The target is a DUF971 domain-containing protein from Alphaproteobacteria.

Target sequence: MSSTYQSFRIEWQGIRIEIRWAPNWTNSSKYPVAHLELISDGRVKLPVTETGYRSHFTSREAVEEHGGPVAFAIAWLDHEAQSETWQCHVDQGKQLSLF

Starting nanobody, numbered sequentially along the chain as the target is: QVQLQESGGGLVQAGGSLRLSCAASGGISDSYWMAWFRQAPGKAREFAAGILWGDGSADYEDSVKGRFTISRDNAKNTMYLQMNSLKPEDTAVYYCAALDVTLRGPSSPFGENFYWGKGTQVTVSS

Here is the predicted structure of the unmutated complex.
Amino acid sequence: MSSTYQSFRIEWQGIRIEIRWAPNWTNSSKYPVAHLELISDGRVKLPVTETGYRSHFTSREAVEEHGGPVAFAIAWLDHEAQSETWQCHVDQGKQLSLF
Amino acid sequence: QVQLQESGGGLVQAGGSLRLSCAASGGISDSYWMAWFRQAPGKAREFAAGILWGDGSADYEDSVKGRFTISRDNAKNTMYLQMNSLKPEDTAVYYCAALDVTLRGPSSPFGENFYWGKGTQVTVSS
Repeated sequence: MSSTYQSFRIEWQGIRIEIRWAPNWTNSSKYPVAHLELISDGRVKLPVTETGYRSHFTSREAVEEHGGPVAFAIAWLDHEAQSETWQCHVDQGKQLSLF
Repeated sequence: QVQLQESGGGLVQAGGSLRLSCAASGGISDSYWMAWFRQAPGKAREFAAGILWGDGSADYEDSVKGRFTISRDNAKNTMYLQMNSLKPEDTAVYYCAALDVTLRGPSSPFGENFYWGKGTQVTVSS
């Protein structure tokens, strides 16, 4: 595999995340597959992963249409954060931090 | 809707070989990327090998290069994974996956757009 990754760092809901993006992960020019990786600092849980690492193969066009890998990742995290599972996880963390 | 059915998993000694099959139904076309992912206990599902349906070009995760060969049979809408020189660390559930690279998946505008099989267990004993 001979892919070039770009790396971006964001903070989302207080969690630092590295976003790695390979827009030409396959060598096919007609139907390029892209690769997006989300890696949380300390491998803490995210709405999209229990282990702090998420690998996502997708069409390059879907990500670019959304404004690029950073905008896509934030929108994806925000969308998945609406789940009851994630909201419960966040509420448990708030109770622990009140002390 | 694409439906995927894996077969060919089993128990094998280290150094042995297995061939996995993934039969696809429901309309595979040239724009599909088909792949094998694997998930060891307690680990995330990880890419192993992929093939672009239209031209047969293949990509491999580094740890399986030279040992695994992905191929396709267009007439049967079936993808294969030939696994040679198997190691205990290859032990995992192997999932067949399909992605239409030109479309966004039906379940989420941001989520994974893969169709997934149910998986087949590969166990490599030392």

All structures described here are computational predictions, and the effects of substitutions are calculated from their interfaces rather than measured.

## Mutant 1: T102I+F110T

T102I+F110T, in the binder's CDR3, is expected to help relative to the starting design. Phe110 lies against the target's helical residues His66, Phe72, Ala75, Trp76 and His79. The smaller threonine retains contact with His79 and forms a backbone hydrogen bond to Trp76. Ile102 meets target Tyr31 as threonine did, while binder Leu52 loses that contact. The helical surface apparently does not require a large ring at 110, although neither substitution can be credited alone. This mutant becomes the working design.

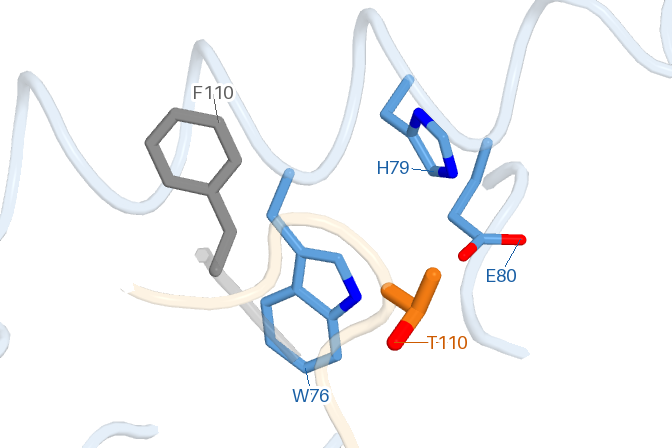
F110T near target Trp76, His79 and Glu80, with the old binder laid onto the new pose, the old side chain in gray, the new one in orange and target residues in blue. Only one of the repeated predictions is pictured each time, with dashes for its possible hydrogen bonds; the text goes by what most predictions agree on, which may be fewer bonds.

## Mutant 2: S31W

S31W, in CDR1, is expected to hurt severely. Binder Ser31 rests against target Tyr31, and with tryptophan there the complex has no reliable predicted arrangement. The indole may be too bulky for a position so close to the target loop. Serine is retained.

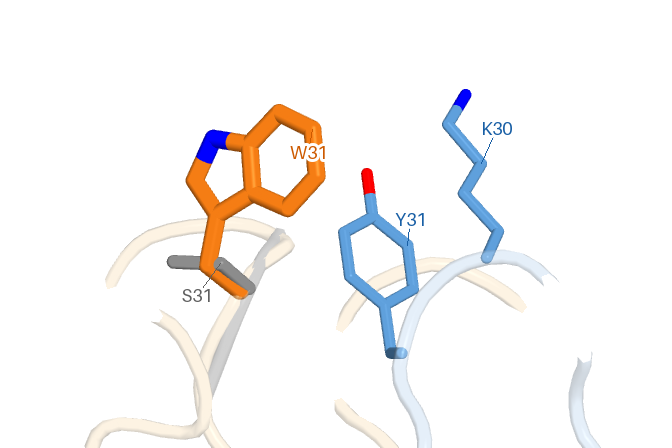
S31W near target Lys30 and Tyr31, with the mutant laid onto the earlier design's pose.

## Mutant 3: S107E

The CDR3 substitution S107E is expected to hurt. Ser107 hydrogen bonds to the backbone of target Ala62, whereas glutamate contacts His79, with a backbone hydrogen bond, in a shifted pose. The binder gains contacts around target Ser28 and Tyr31, but its Ser31 leaves Tyr31, and its Trp33 and Phe37 leave target Phe57. Losing this aromatic packing may outweigh the gains, and the substitution is dropped.

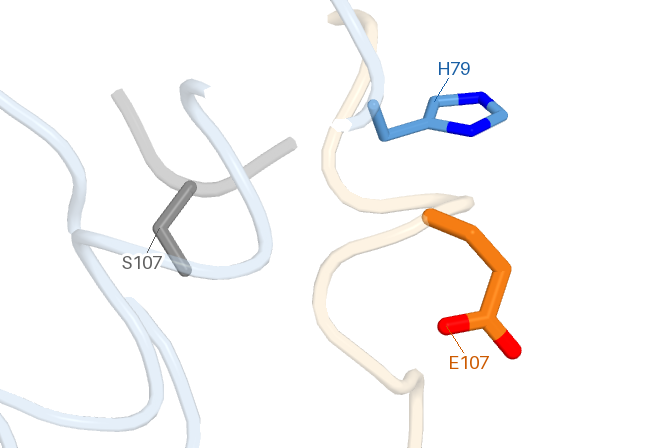
S107E beside target His79, with the old binder laid onto the new pose.

## Mutant 4: S107L

Little change is expected from S107L. Leucine gives up the hydrogen bond to target Ala62 and lies against Phe72, while binder Val101 adds contact with target Ser59. Nonpolar packing seems to compensate for the lost bond, which suggests that the trouble with glutamate is its charge or the shifted pose. The working design keeps serine.

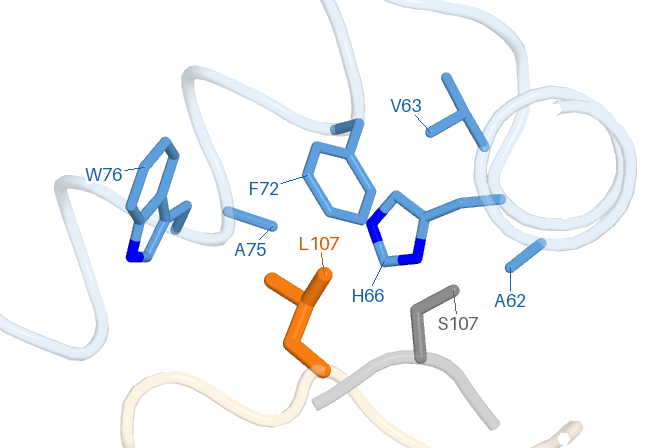
S107L among target Ala62, Val63, His66, Phe72, Ala75 and Trp76.

## Mutant 5: L52I

L52I, in CDR2, is expected to help. Leucine only grazes target Thr26, Ser28, Tyr31 and Val33, whereas isoleucine settles against Thr26 and Tyr31. The two side chains are equal in size, so branching nearer the backbone probably suits the shape of this loop. The gain comes despite the loss of the salt bridge between binder Arg104 and target Glu65. Ile52 is carried forward.

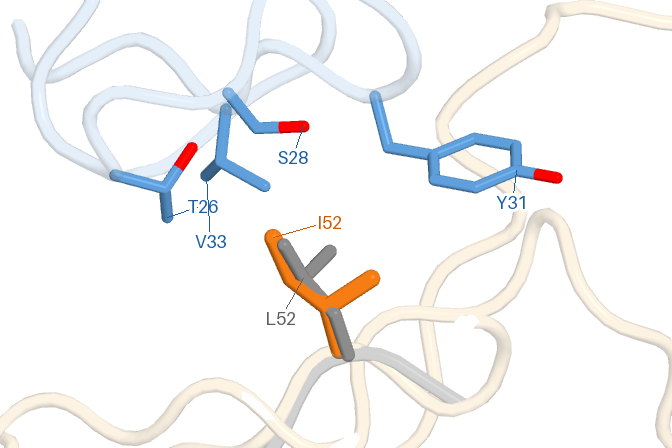
L52I beside target Thr26, Ser28, Tyr31 and Val33.

## Mutant 6: D59E+L103S

The combination D59E+L103S is expected to be neutral. In CDR2, Glu59 contacts target Trp25 just as aspartate does. In CDR3, Ser103 exchanges leucine's contact with target Ala62 for a backbone hydrogen bond to Ser59. Binder Trp33 and Val101 lose contact with target Thr26 and Val33, respectively. The new bond may offset the reduced packing, and neither substitution is kept.

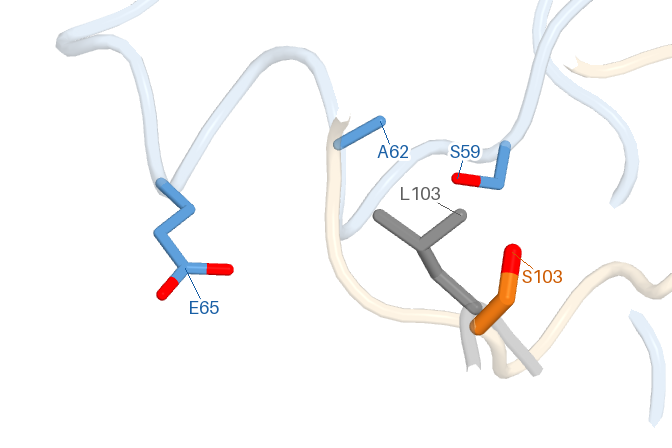
L103S near target Ser59, Ala62 and Glu65.

## Mutant 7: V101N

V101N, in CDR3, is expected to hurt greatly. Valine sits against target Tyr31 and Val33 while forming a backbone hydrogen bond to Ser59, and the asparagine mutant cannot be placed on the target with confidence. A polar amide would be costly to bury between these side chains and might also disturb the backbone bond. Valine stays.

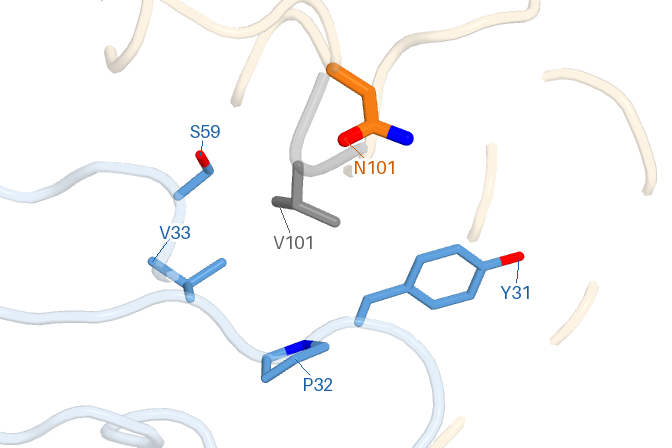
V101N among target Tyr31, Pro32, Val33 and Ser59.

## Mutant 8: I52L+I102K

I52L+I102K is expected to make little difference. Leu52 keeps contact with target Tyr31 but not Thr26, and Lys102 meets Tyr31 as isoleucine does, plausibly through its aliphatic stem. Binder Leu103 gains a backbone hydrogen bond to target Ser59, and the salt bridge from binder Arg104 to Glu65 returns. These polar contacts may balance the poorer fit at 52. Both isoleucines remain in the working design.

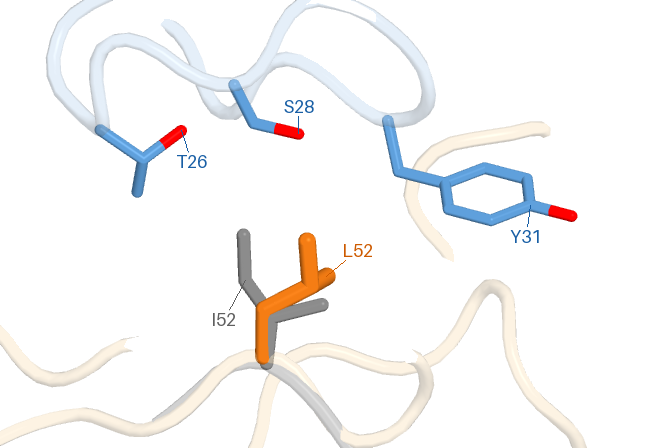
I52L beside target Thr26, Ser28 and Tyr31.

## Mutant 9: I102P+S108D

The CDR3 pair I102P+S108D is expected to hurt substantially. Beforehand, Ile102 contacts target Tyr31 and Ser108 only brushes Phe72; afterwards, no dependable pose emerges. Proline could distort the backbone next to binder Val101, and aspartate could bring a charge up to a nonpolar surface. The two possibilities cannot be separated, and both substitutions are discarded.

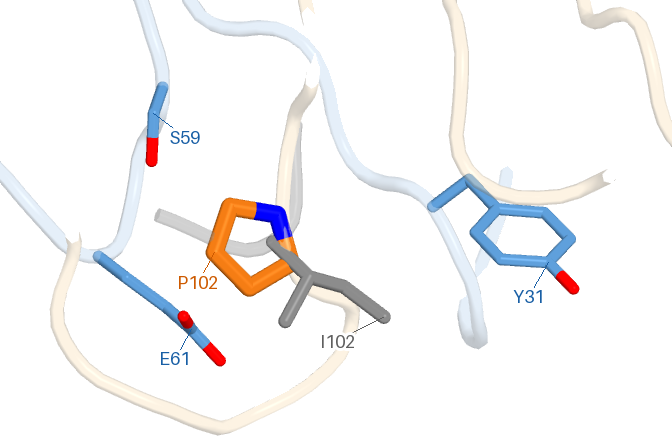
I102P near target Tyr31, Ser59 and Glu61, with the mutant laid onto the earlier design's pose.

## Mutant 10: L103I+G111E

L103I+G111E, also in CDR3, is expected to help. Where leucine contacts only target Ala62, isoleucine spans Ser59, Glu61 and Ala62 and makes a backbone hydrogen bond to Glu61. Gly111 grazes target His56, while its glutamate replacement has no persistent partner. Binder Ser107 gains a hydrogen bond to target Glu65, although binder Trp33 loses Trp25 and Thr26. A closer fit at the start of the target helix is a plausible explanation, but an indirect effect of Glu111 cannot be excluded. Both substitutions enter the working design.

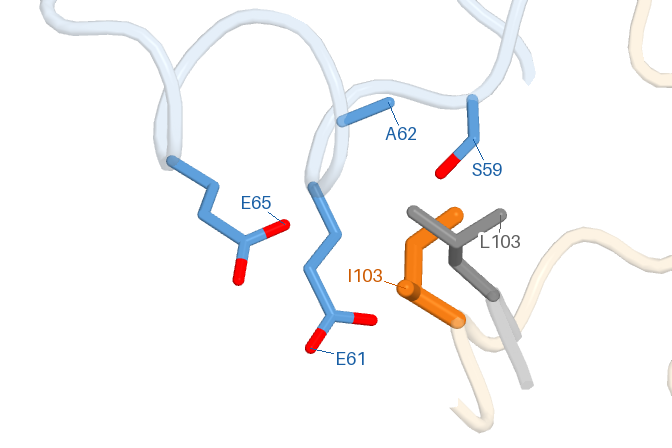
L103I near target Ser59, Glu61, Ala62 and Glu65.

## Mutant 11: D30T+D55Y

D30T+D55Y is expected to hurt considerably. Asp30 in CDR1 and Asp55 in CDR2 make only glancing contact with target Tyr31 and Ser28, respectively, yet replacing them leaves the binding mode unresolved. Such slight contacts do not explain the result, though loop shape or the loss of two negative charges may matter. Both aspartates are kept.

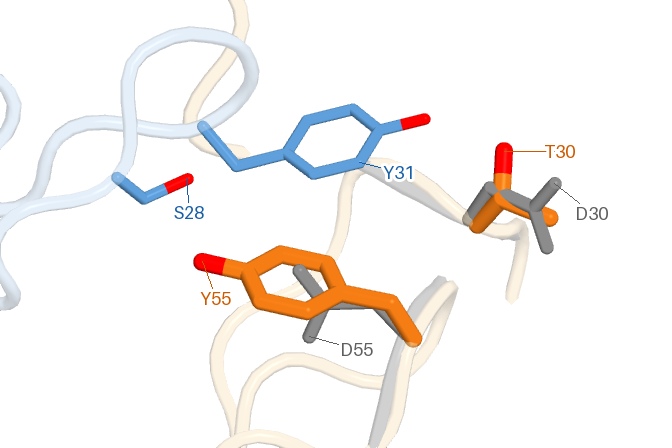
D55Y and D30T near target Ser28 and Tyr31, with the mutant laid onto the earlier design's pose.

## Mutant 12: D30E

D30E is expected to leave binding essentially unchanged. The longer side chain preserves the charge and turns a marginal contact with target Tyr31 into packing and a hydrogen bond. Restraining a flexible, probably exposed glutamate may cost as much as these contacts return. Asp30 remains.

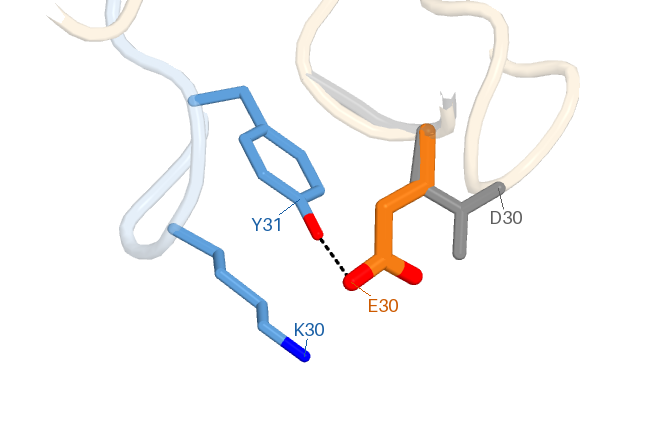
D30E beside target Lys30 and Tyr31.

## Mutant 13: W33I+D55K

With W33I+D55K, the changes are expected to hurt badly. Trp33 in CDR1 covers target Val33 and Phe57, and binder Asp55 lies at the fringe near Ser28. The mutant yields no trustworthy complex. Isoleucine probably cannot replace the broad indole surface, but the charge reversal at 55 may contribute, since the other mutant lacking Asp55 also fares poorly. Neither is adopted.

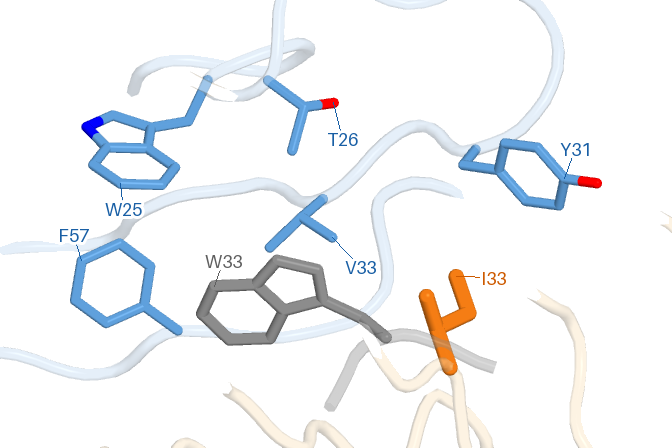
W33I among target Trp25, Thr26, Tyr31, Val33 and Phe57.

## Mutant 14: I52G+T110L

I52G+T110L is expected to hurt markedly. Glycine removes the side chain that fits against target Thr26 and Tyr31, leaving only a faint contact with the latter, while Leu110 meets His79 as threonine does. Binder Asp30 and Trp33 gain contacts with the target loop, but three other interactions disappear: binder Ser31 with Tyr31, Asp59 with Trp25, and the backbone bond from Ile103 to Glu61. A gap at 52 is the likelier cause, although it is not tested alone. The working design is unchanged.

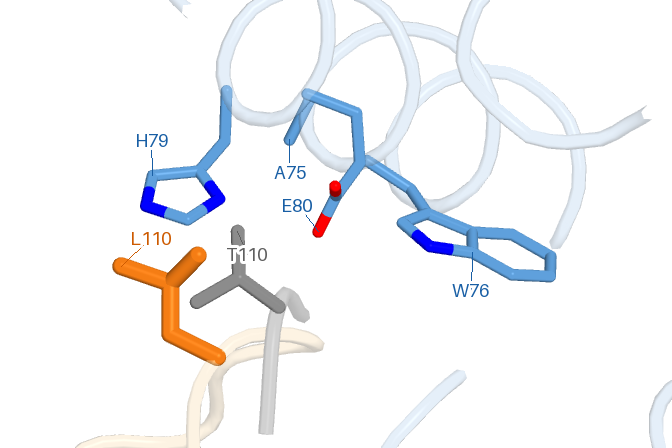
T110L near target Ala75, Trp76, His79 and Glu80.

## Mutant 15: S31D+S108P

S31D+S108P is expected to hurt sharply. Binder Ser31 contacts target Tyr31, Ser108 has no lasting partner, and the mutant has no credible docked arrangement. Aspartate may be unwelcome against the tyrosine ring, particularly next to binder Asp30, or proline may constrain CDR3 unfavorably. Both serines stay.

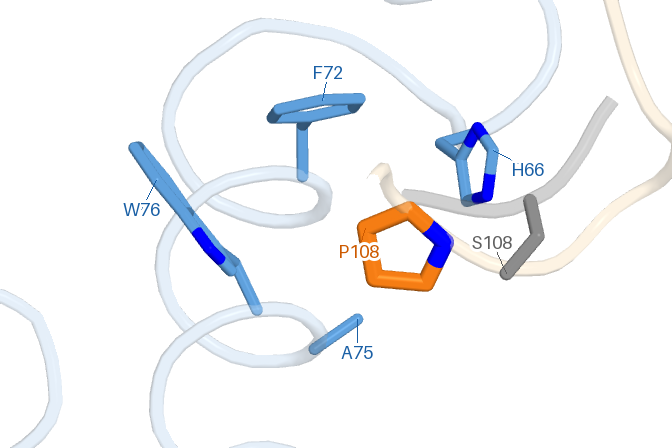
S108P near target His66, Phe72, Ala75 and Trp76.

## Mutant 16: S108P+E111G

No appreciable change is expected from S108P+E111G. Neither original residue holds a stable contact; Pro108 now brushes target His66, and Gly111 skims His56, Phe72 and Trp76. Binder Trp33 regains target Trp25 and Thr26. Proline is thus tolerated at 108, at least alongside Gly111, which points toward S31D as the problem in the preceding mutant without proving it. The pair is not carried forward.

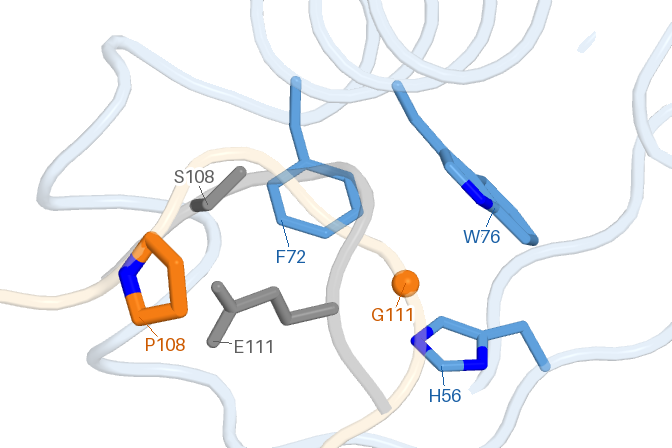
E111G and S108P near target His56, Phe72 and Trp76, with the old binder laid onto the new pose.

## Mutant 17: W33Y

On its own, W33Y is expected to hurt a great deal. Tryptophan contacts target Val33 and Phe57. Tyrosine keeps Val33, adds Thr26 and Trp25, and hydrogen bonds to the latter, but loses Phe57. Binder Ala44 and Leu99 gain contact with target Tyr53 and Phe57, respectively, while the hydrogen bonds from binder Val101, Ile103 and Ser107 to target Ser59, Glu61 and Glu65 all vanish. The indole therefore seems to seat the binder so that CDR3 can form these bonds, and it is retained.

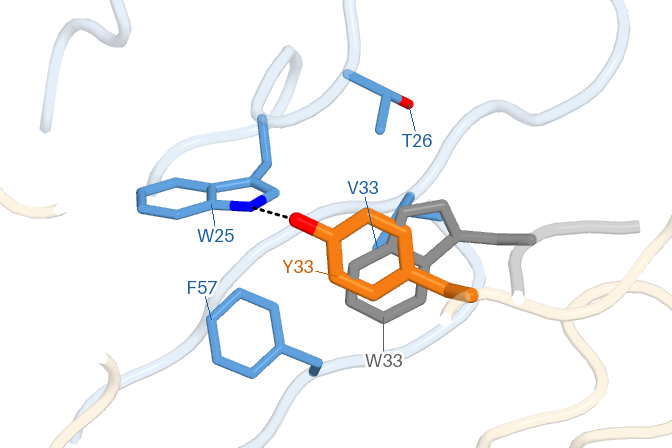
W33Y among target Trp25, Thr26, Val33 and Phe57.

## Mutant 18: I102T+I103L

The double reversion I102T+I103L is expected to have little net effect. Ile102 only skims target Glu61, and threonine has no consistent contact. Leu103 gives up isoleucine's packing and its bond to Glu61 for a backbone hydrogen bond to target Ser59. At target Glu65, a salt bridge from binder Arg104 replaces the hydrogen bond from Ser107. CDR3 appears to have two comparable ways of engaging this helix, which cautions against crediting Ile103 alone for the earlier gain. The working design stands.

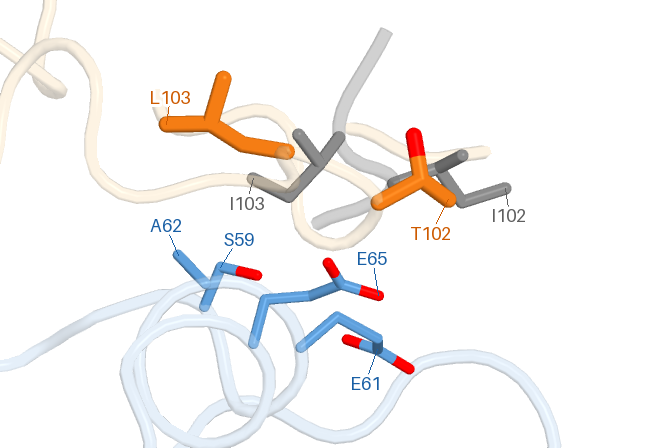
I103L and I102T near target Ser59, Glu61, Ala62 and Glu65.

## The resulting design and the target's preferences

The best design is mutant 10, which carries L52I+T102I+L103I+F110T+G111E. It is predicted to bind far better than the starting nanobody, although its modelled interface is only moderately confident.

Final sequence: QVQLQESGGGLVQAGGSLRLSCAASGGISDSYWMAWFRQAPGKAREFAAGIIWGDGSADYEDSVKGRFTISRDNAKNTMYLQMNSLKPEDTAVYYCAALDVIIRGPSSPTEENFYWGKGTQVTVSS

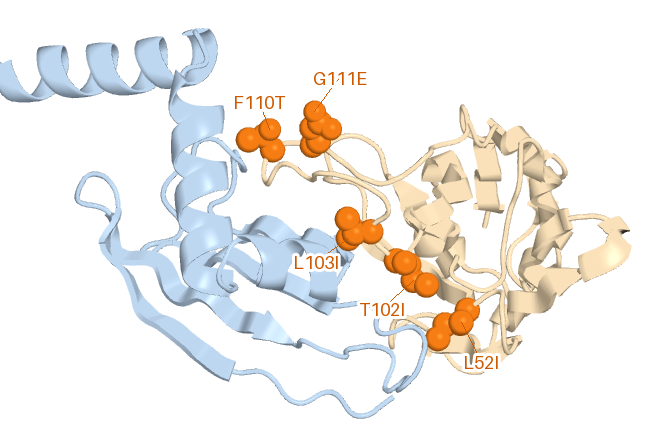
The whole final complex, with the target in pale blue, the binder in pale orange and the side chains that differ from the start as orange spheres.

The predictions favor an aromatic and aliphatic surface over the target's strand residues Phe57 and Thr58, supplied by binder Trp33, Phe37, Phe47, Leu99 and Phe114. Of these only Trp33 is varied, and even tyrosine is a poor substitute. Along the target loop from Trp25 to Val33, they favor compact, branched hydrophobic residues at binder positions 52 and 101, with a small, uncharged serine at 31 and an acidic residue at 59 beside Trp25.

At the target's helices, the favored CDR3 makes backbone hydrogen bonds to Ser59 or Glu61 and offers Glu65 a polar partner, either Ser107 or Arg104. Binder Pro109 covers target His66, Phe72 and Ala75, and a small threonine at 110 suffices beside His79. Positions 102, 103, 108 and 111 allow some variation.

The predictions argue against tryptophan at binder position 31, tyrosine at 33, asparagine at 101 and glutamate at 107. With less certainty, because the evidence comes from paired substitutions, they also disfavor aspartate at 31, isoleucine at 33, glycine at 52, replacement of Asp55, and proline at 102 combined with aspartate at 108.